# Editing a minibinder against a Massilia Cache domain protein

The target is a Cache type 2 domain-containing protein from unclassified Massilia.

Target sequence: MKPQFAALALALVAAASPAAGPAAKDAEDLVAQGAVFLRTRGKAELIRRINARDPMFYRGDLYLHMRDARTGVMLAHPLTPWQIGQDLLDVPDATGRKYRREIIELAATRGKGWVDYTYKNPADGRAQPRSNYIARVGDVVLESSIDKK

Starting minibinder: MINDEDNKQFIRELFGSGLSIEEVEGAIFAFLIEAEKQGVPDEAFDRYARELKAAKAEIARRQA

Predicted complex (target, then binder):
């Protein structure tokens, strides 16, 4: 037990670097880290860290964001701060999918899981299928997305 | 699943570890991440977090 837990903490830091692009496990791990941070350091501090792109929760193309578990209103986002406070629950993605409703429903019924959506880049119009890992912690849902391929 | 015995054993390991306070904090965070991933009930998680915080404080006092 002893070497396993101490070595696991150090190995987790070291093992994060070699993968080409984020995988499902990376999003799941980041959300779990956010959940522990939220429960031990508080919601306000997590919001500040996310919005500030703290390296703990922001790694370029892998990052944590957070929404209200009841309303789906974004509370913290490192790339799209204009979404914070906006009621976007019924705004569909590029394929017509109201994926934000699916996030809230999944959080309420199963507490965690994956929700797919399609992001359309406004600069070039290209559609990118995405998978969003979500986990409910108290009154919020923590989230991290990866490219779906 | 991480349980009460696992948390007690982990605390014993921390006291015997010789780790710096920064390393103890990291080990505690990793332990709680694993507890969260395994779906440890909220009541047990919160108890473990409190006990581990207290263990860290005592380790820090002994190293001061």
């Amino acid at each position: 037990m002893k070497p396993q837990f101490a070595a696991l903490a150090l190995a987790l830091v070291a093992a994060a670097s070699p993968a080409a692009g984020p995988a499902a496990k990376d999003a799941e791990d980041l959300v779990a880290q956010g959940a522990v941070f939220l429960r031990t350091r508080g919601k306000a501090e997590l919001i500040r860290r996310i919005n500030a792109r703290d390296p703990m929760f922001y790694r370029g193309d892998l990052y944590l964001h957070m929404r209200d578990a009841r309303t789906g209103v974004m509370l913290a986002h490192p790339l799209t701060p204009w979404q914070i406070g906006q009621d976007l629950l019924d705004v569909p993605d590029a394929t017509g999918r109201k994926y934000r409703r699916e996030i809230i429903e999944l959080a309420a019924t199963r507490g965690k899981g994956w929700v797919d959506y399609t992001y359309k880049n406004p600069a070039d119009g290209r559609a990118q299928p995405r998978s969003n890992y979500i986990a409910r912690v108290g009154d919020v849902v923590l989230e991290s997305s990866i490219d779906k391929k | 699943m991480i349980n009460d015995e696992d948390n007690k054993q982990f605390i014993r390991e921390l006291f015997g570890s010789g780790l710096s306070i920064e390393e103890v904090e990291g080990a505690i965070f990793a332990f709680l991440i694993e507890a969260e991933k395994q779906g440890v009930p909220d009541e047990a998680f919160d108890r473990y977090a409190r006990e581990l915080k207290a263990a860290k404080a005592e380790i820090a006092r002994r190293q001061a």

All structures and effects on binding here are computed rather than measured, so they may be mistaken.

## F45E

The first mutant carries F45E, in the binder's third helix, and its predicted affinity is much lower than that of the starting design. The original Phe45 rests against the target's Val36 and Arg39. With glutamate, the binder cannot be placed reliably on the target. Glutamate could in principle pair with arginine, but it is probably a poor substitute for a ring covering a nonpolar valine. Phe45 stays.

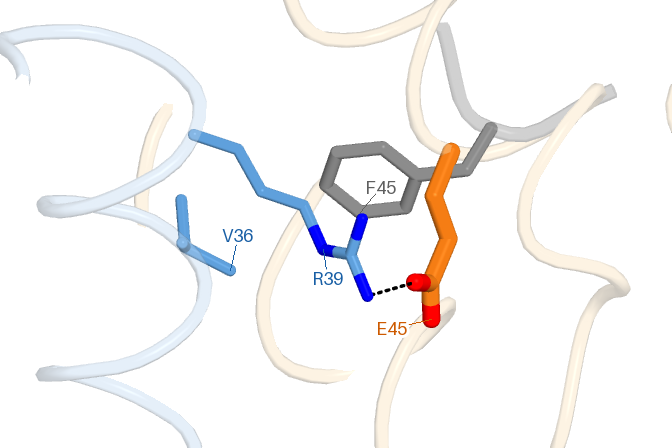
F45E beside target Val36 and Arg39, with the old side chain in gray, the new one in orange and target residues in blue. Only one of the repeated predictions is pictured each time, with dashes for its possible hydrogen bonds; the text counts only contacts that most of the models share.

## L32M and K37Q

Making L32M and K37Q together in the second helix sharply lowers predicted affinity. Beforehand, binder Leu32 touches target Val36, while binder Lys37 forms a salt bridge with target Asp29 and lies against Ala32. The mutant has no dependable modelled position. Neutral glutamine cannot make that salt bridge, a plausible cost, but the effects of the edits cannot be separated. Neither is kept.

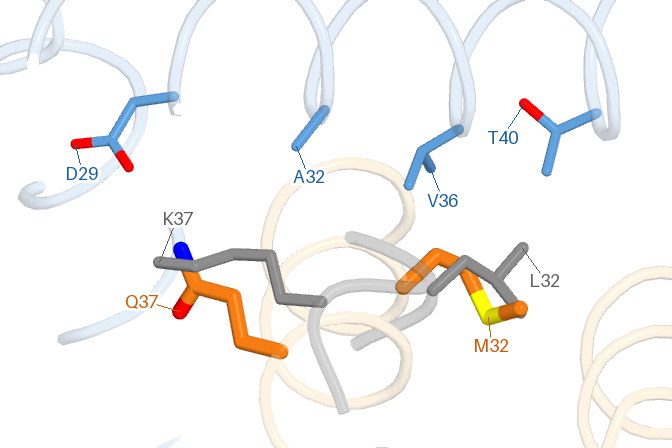
K37Q and L32M with target Asp29, Ala32, Val36 and Thr40.

## V24I and E36Y

With V24I and E36Y, both in the second helix, predicted affinity is higher. Binder position 24 makes no lasting contact as valine or isoleucine. Binder Glu36 lies across the target's Ala32, Ala35 and Val36 and pairs with its Arg39. Tyrosine gives up the salt bridge but covers the same patch, and binder Ala30 gains a contact with target Leu8.

An aromatic ring may suit these small nonpolar side chains better than a carboxylate does, although V24I could also contribute. This mutant becomes the best design so far, and both edits carry forward.

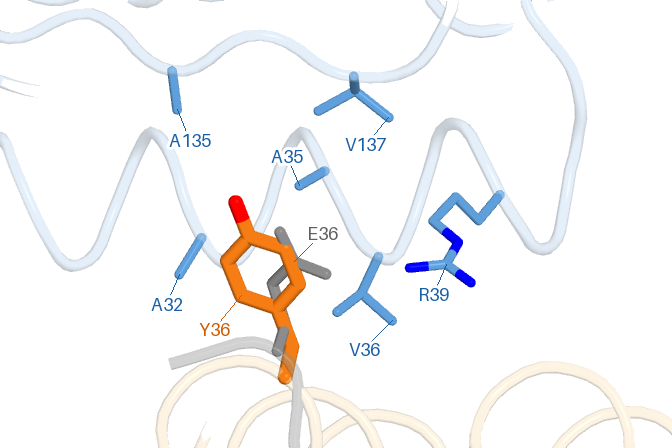
E36Y with target Ala32, Ala35, Val36, Arg39, Ala135 and Val137.

## F45V

F45V leaves predicted affinity far below that of the best design so far. Where binder Phe45 reaches target Val36 and Arg39, valine makes no consistent contact. Binder Leu32 and Asp42 gain packing against those target residues, respectively, without making up the loss. Being hydrophobic is apparently not enough at position 45: the side chain also needs reach. The edit is dropped.

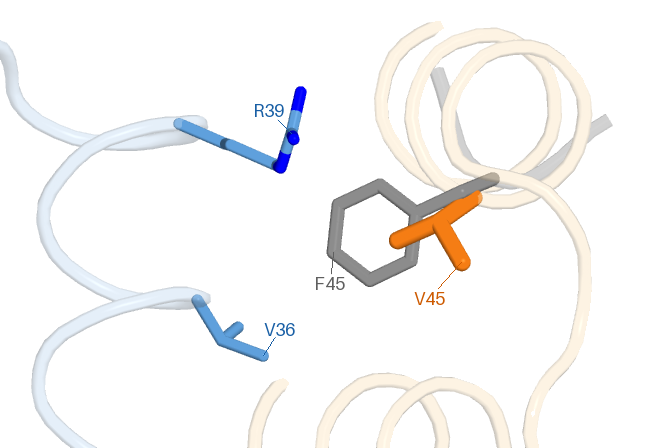
F45V with target Val36 and Arg39.

## F29W and L32M

Predicted affinity is essentially unchanged by F29W and L32M. In the binder's second helix, Phe29 lies against target Gln33, Val36, Phe37 and Met56, and tryptophan meets the same residues. Binder Leu32 only grazes target Val36 and Thr40, and methionine grazes Val36 alone. Binder Ala30 loses its contact with target Leu8. The site seems to accept a larger ring at position 29, at least alongside Met32, but neither edit is adopted.

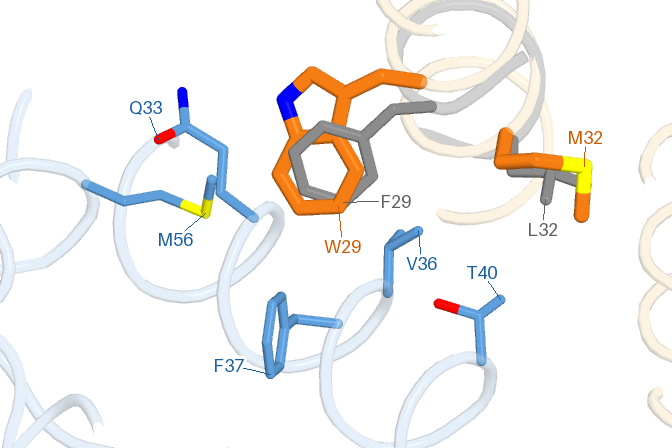
F29W and L32M with target Gln33, Val36, Phe37, Thr40 and Met56.

## D6V

The D6V mutant, altered in the first helix, has much lower predicted affinity. Binder Asp6 merely brushes target Met1, yet with valine no trustworthy complex emerges. So faint a contact does not explain the result, and an effect on the binder's own helix is only a possibility. Asp6 is retained.

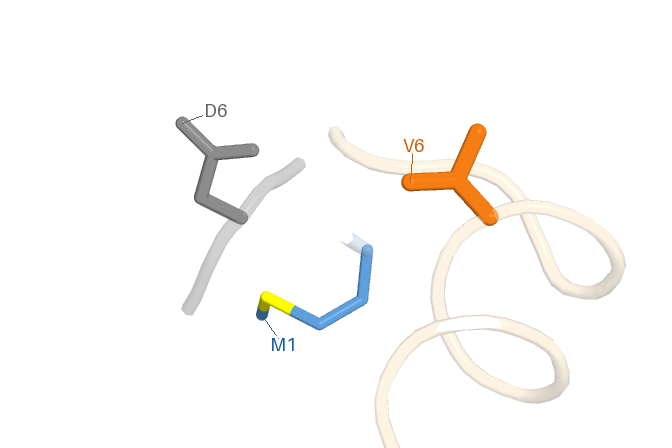
D6V near target Met1, with the mutant laid onto the earlier design's pose.

## L32F

L32F brings a large drop in predicted affinity. Binder Leu32 sits at the very edge of contact with target Val36 and Thr40, whereas phenylalanine presses against Val36. Meanwhile, binder Phe29 loses target Met56 and binder Ala30 loses target Ala9. The bulkier ring may disturb how its neighbors sit, so a closer local contact need not improve the whole interface. Leucine stays.

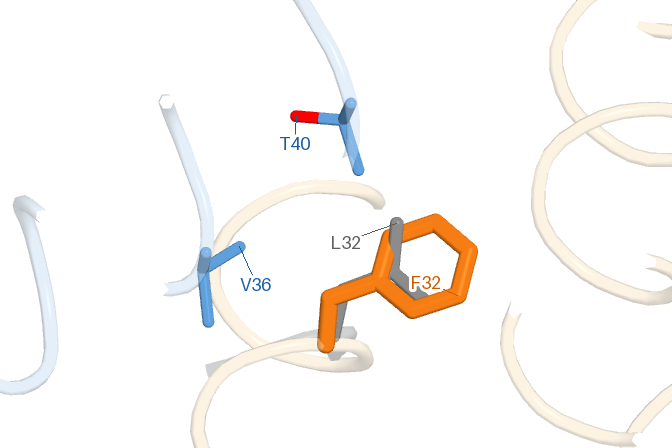
L32F with target Val36 and Thr40.

## A27V

Predicted affinity is much lower with A27V, in the second helix. Binder Ala27 makes only glancing contact with target Ala9, and the mutant's placement is too uncertain to read contacts from. Valine branches right beside the backbone and is less comfortable in a helix than alanine, which may matter at this spot. The edit is discarded.

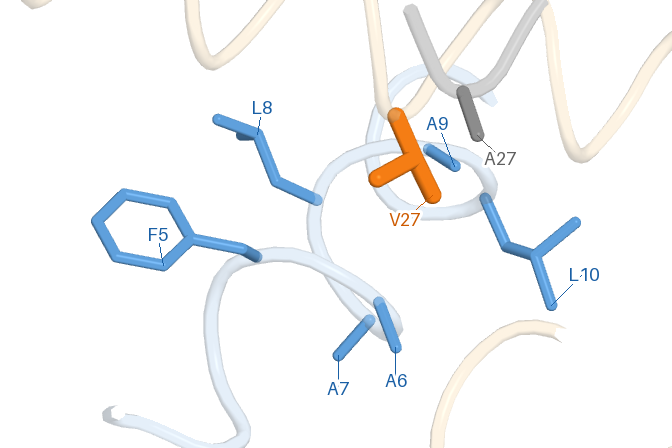
A27V with target residues Phe5 through Leu10, with the mutant laid onto the earlier design's pose.

## A27Q

At the same position, A27Q raises predicted affinity. Glutamine has no persistent partner on the target, so the light touch on target Ala9 disappears. Binder Ala30 and Phe31 also lose their contacts with target Ala9 and Phe5, respectively.

These contacts do not account for the gain. One inference that fits both substitutions is that glutamine suits this stretch of helix better than valine does. A27Q joins V24I and E36Y in the best design so far.

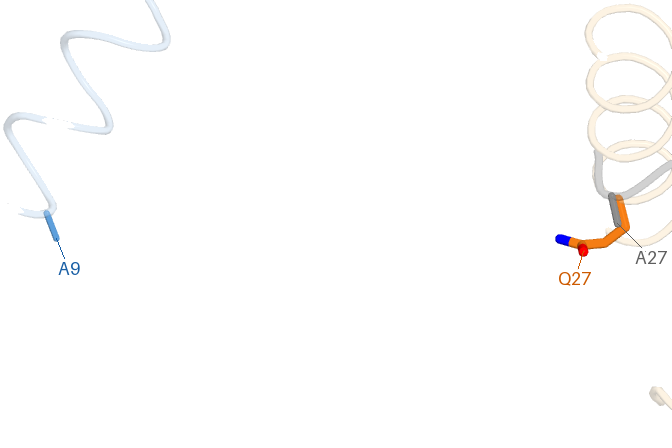
A27Q with target Ala9.

## K37R

K37R gives lower predicted affinity. Binder Lys37 pairs with target Asp29 and rests on Ala32, while lying near the positive charge of target Lys25. Arginine keeps the salt bridge and avoids that like-charge neighbor, but loses the Ala32 contact. This suggests that the fit of lysine's hydrocarbon stem matters along with its charge. Lys37 remains.

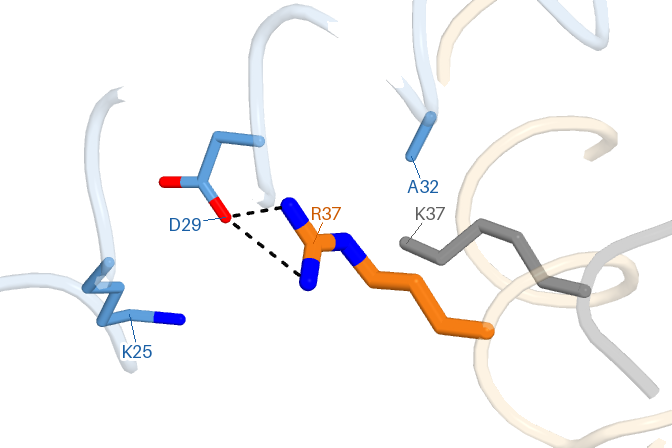
K37R with target Lys25, Asp29 and Ala32.

## F29N and I33V

Combining F29N with I33V lowers predicted affinity greatly. Binder Phe29 covers target Gln33, Val36 and Phe37, whereas asparagine offers just a hydrogen bond to Gln33. One helical turn along, binder position 33 touches target Gln33 and Val36 as either isoleucine or valine. The lost aromatic packing is the more visible change, but this pair alone cannot establish the cause. The mutant is set aside.

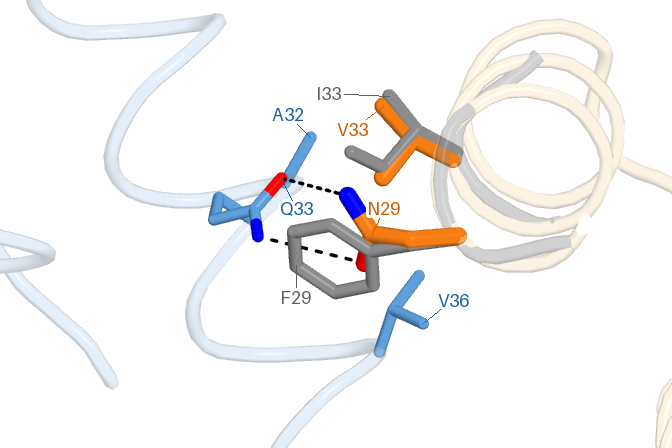
F29N and I33V with target Ala32, Gln33 and Val36, with the old binder laid onto the new pose.

## I33Y

Predicted affinity falls with I33Y. Tyrosine keeps the contacts of binder Ile33 with target Gln33 and Val36 and extends to Ala32. Binder Lys37, however, no longer lies against target Ala32, pairs with Asp29 or sits near Lys25. The ring seems to take space that the lysine needs, trading a salt bridge for extra packing. The edit is not kept.

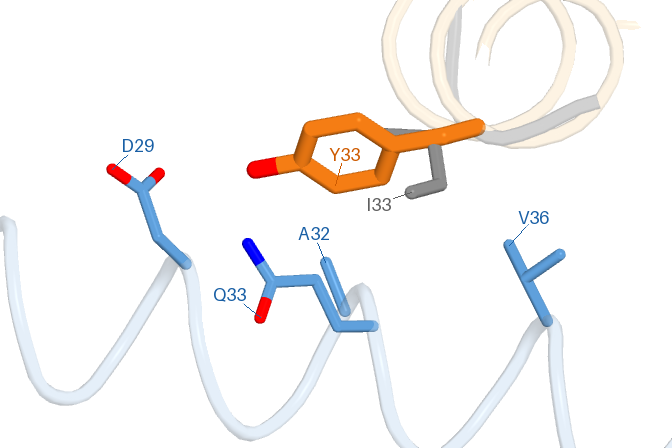
I33Y with target Asp29, Ala32, Gln33 and Val36, with the old binder laid onto the new pose.

## F29V

For F29V, predicted affinity is far lower. The contacts of binder Phe29 with target Gln33, Val36 and Phe37 vanish, valine finds no stable replacement, and the binder settles in a different position. A short, branched side chain probably cannot span the distance that the ring does. Phe29 stays.

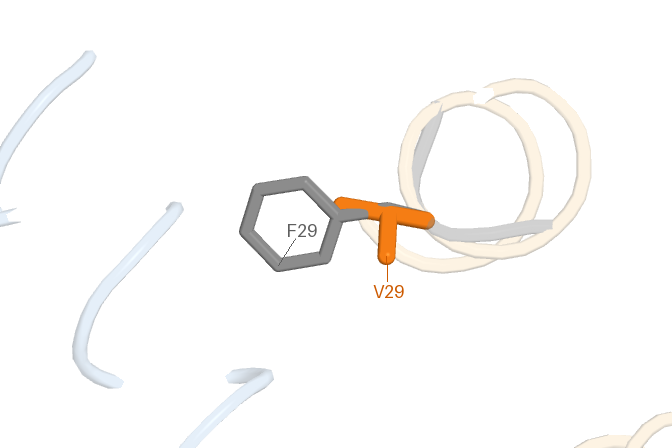
F29V, with the old binder laid onto the new pose and no target residue close enough to be drawn.

## E22P

E22P leaves predicted affinity about where it was. Neither glutamate nor proline at binder position 22 engages the target in a sustained way. Proline usually disrupts a helix, but this residue lies near the beginning of the second helix, where its lack of a backbone hydrogen-bond donor probably costs little. The best design so far keeps Glu22.

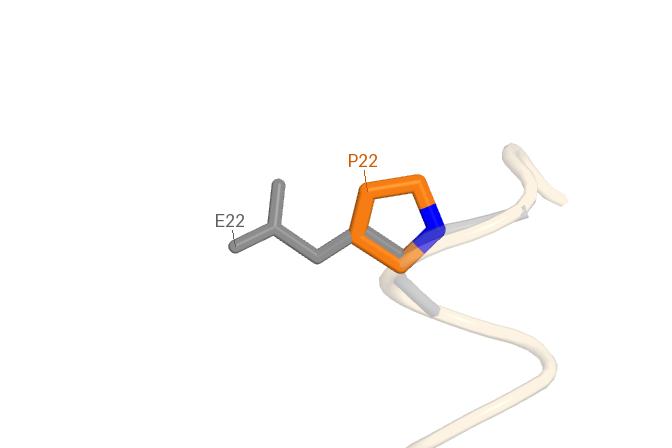
E22P, with the old binder laid onto the new pose and no target residue near enough to show.

## F29L

The F29L mutant shows a steep fall in predicted affinity. Leucine still reaches target Val36 but misses Gln33 and Phe37, which binder Phe29 also covers. Taken with the valine, asparagine and tryptophan mutants, this suggests that the site favors a broad aromatic face over a merely greasy side chain. The edit is dropped.

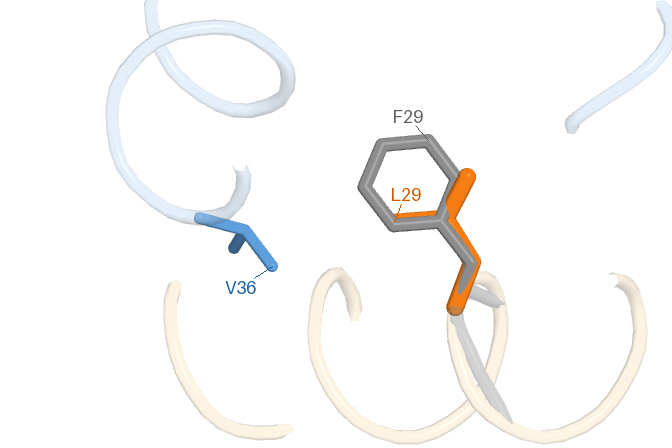
F29L with target Val36, with the old binder laid onto the new pose.

## K37F and F45I

Together, K37F and F45I make predicted affinity much lower. They remove the binder lysine that meets target Asp29 and Ala32, and the binder ring that lies on target Val36 and Arg39. No reliable bound arrangement is found, so the new contacts are unknown. Either loss could be costly, given the earlier single edits at these positions. Neither edit carries forward.

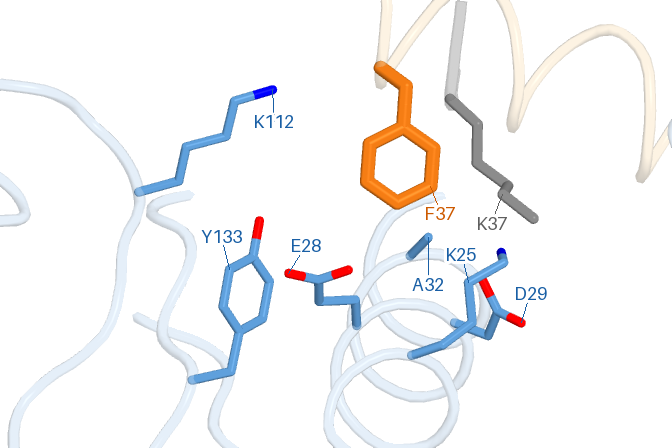
K37F with target Lys25, Glu28, Asp29, Ala32, Lys112 and Tyr133.

## D46L

Predicted affinity drops a long way with D46L, in the third helix. Binder Asp46 forms a salt bridge with target Arg39, which leucine only skims. The backbone hydrogen bond linking binder Asp42 to that arginine also disappears. The aspartates seem to work together to hold the arginine, a job that a nonpolar side chain cannot share. Asp46 is retained.

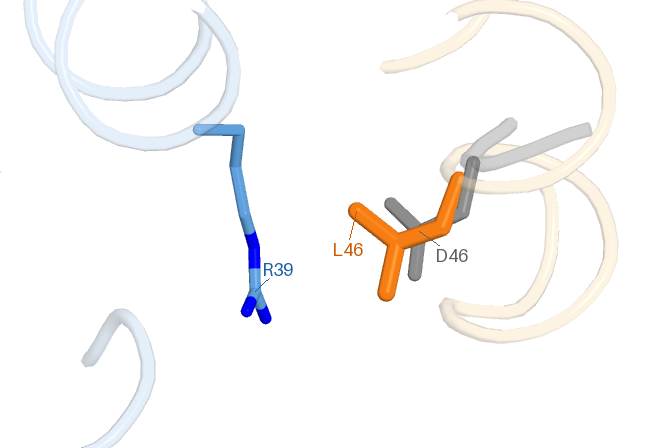
D46L with target Arg39.

## F29Y and F45Q

A mutant with F29Y and F45Q has far lower predicted affinity. Like the phenylalanine it replaces, binder Tyr29 touches target Val36 and Phe37, but it trades packing on Gln33 for hydrogen bonds to the backbone of Gln33 and Phe37. Binder Gln45 stays against target Arg39 and hydrogen-bonds to it, but lacks the contact Phe45 makes with Val36.

The binder also moves: its Leu32 gains target Val36, its Ile33 gains target Ala32, and its Tyr36 loses target Val36. The new hydrogen bonds apparently do not repay the disturbed packing, though neither edit can be blamed alone. Both are discarded.

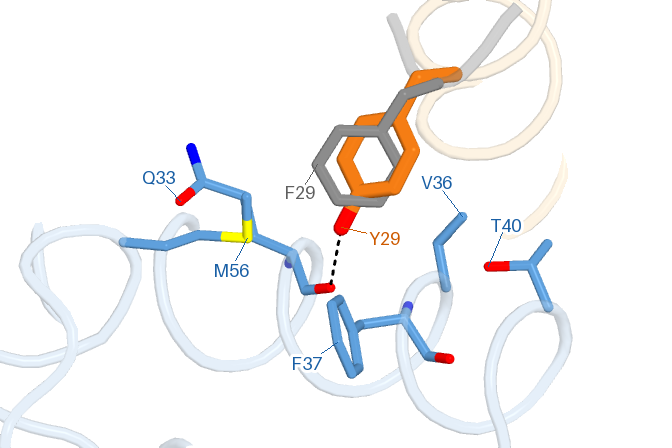
F29Y with target Gln33, Val36, Phe37, Thr40 and Met56.

## I33V

On its own, I33V yields higher predicted affinity. Binder Val33 touches target Gln33 and Val36 just as isoleucine does, so its partners do not explain the gain. A smaller side chain may let the neighboring residues settle more closely, which would also fit the decline with tyrosine. The result points to F29N as the damaging edit in the earlier pair. I33V is kept.

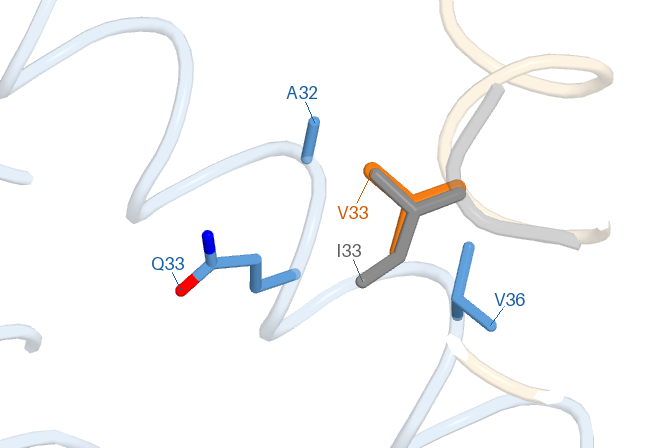
I33V with target Ala32, Gln33 and Val36.

## V24I, A27Q, I33V and E36Y together

The best design overall carries V24I, A27Q, I33V and E36Y. Its predicted affinity is much higher than that of the starting design, and its interface is modelled with confidence.

Final sequence: MINDEDNKQFIRELFGSGLSIEEIEGQIFAFLVEAYKQGVPDEAFDRYARELKAAKAEIARRQA

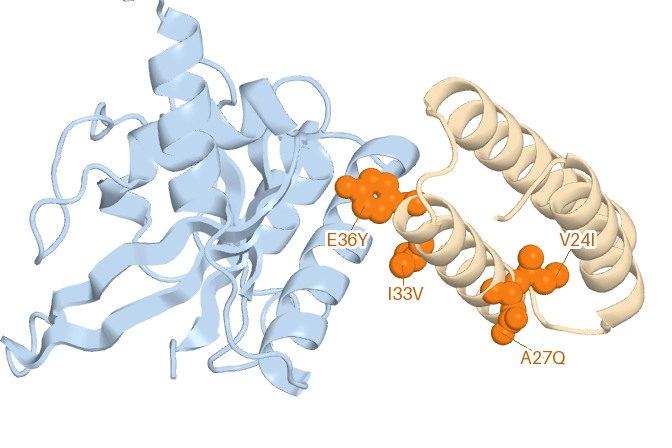
The whole final complex, with the target in pale blue, the binder in pale orange and the side chains that differ from the start as orange spheres.

## What this target wants from a binder

The predictions favor a binder whose second and third helices cover the target's helical surface around Val36 with aromatic and compact nonpolar side chains. Binder position 29 does best with a broad ring against target Gln33, Val36, Phe37 and Met56, and position 45 with phenylalanine across target Val36 and Arg39. A small valine is preferred at binder position 33. Binder Tyr36 covers target Ala32, Ala35 and Val36, though its benefit is seen only together with V24I.

Charge pairs flank this patch. On one side, the predictions favor binder Lys37, which reaches target Asp29 while resting on Ala32. On the other, binder Asp42 and Asp46 hold target Arg39, although only Asp46 is tested by an edit.

They disfavor replacing the rings at binder positions 29 and 45 with smaller or nonaromatic side chains, adding rings at 32 or 33, and removing the charge at 46. Valine at binder position 6 or 27 also fares poorly, while glutamine at 27 helps, so even residues with little or no target contact can move predicted affinity.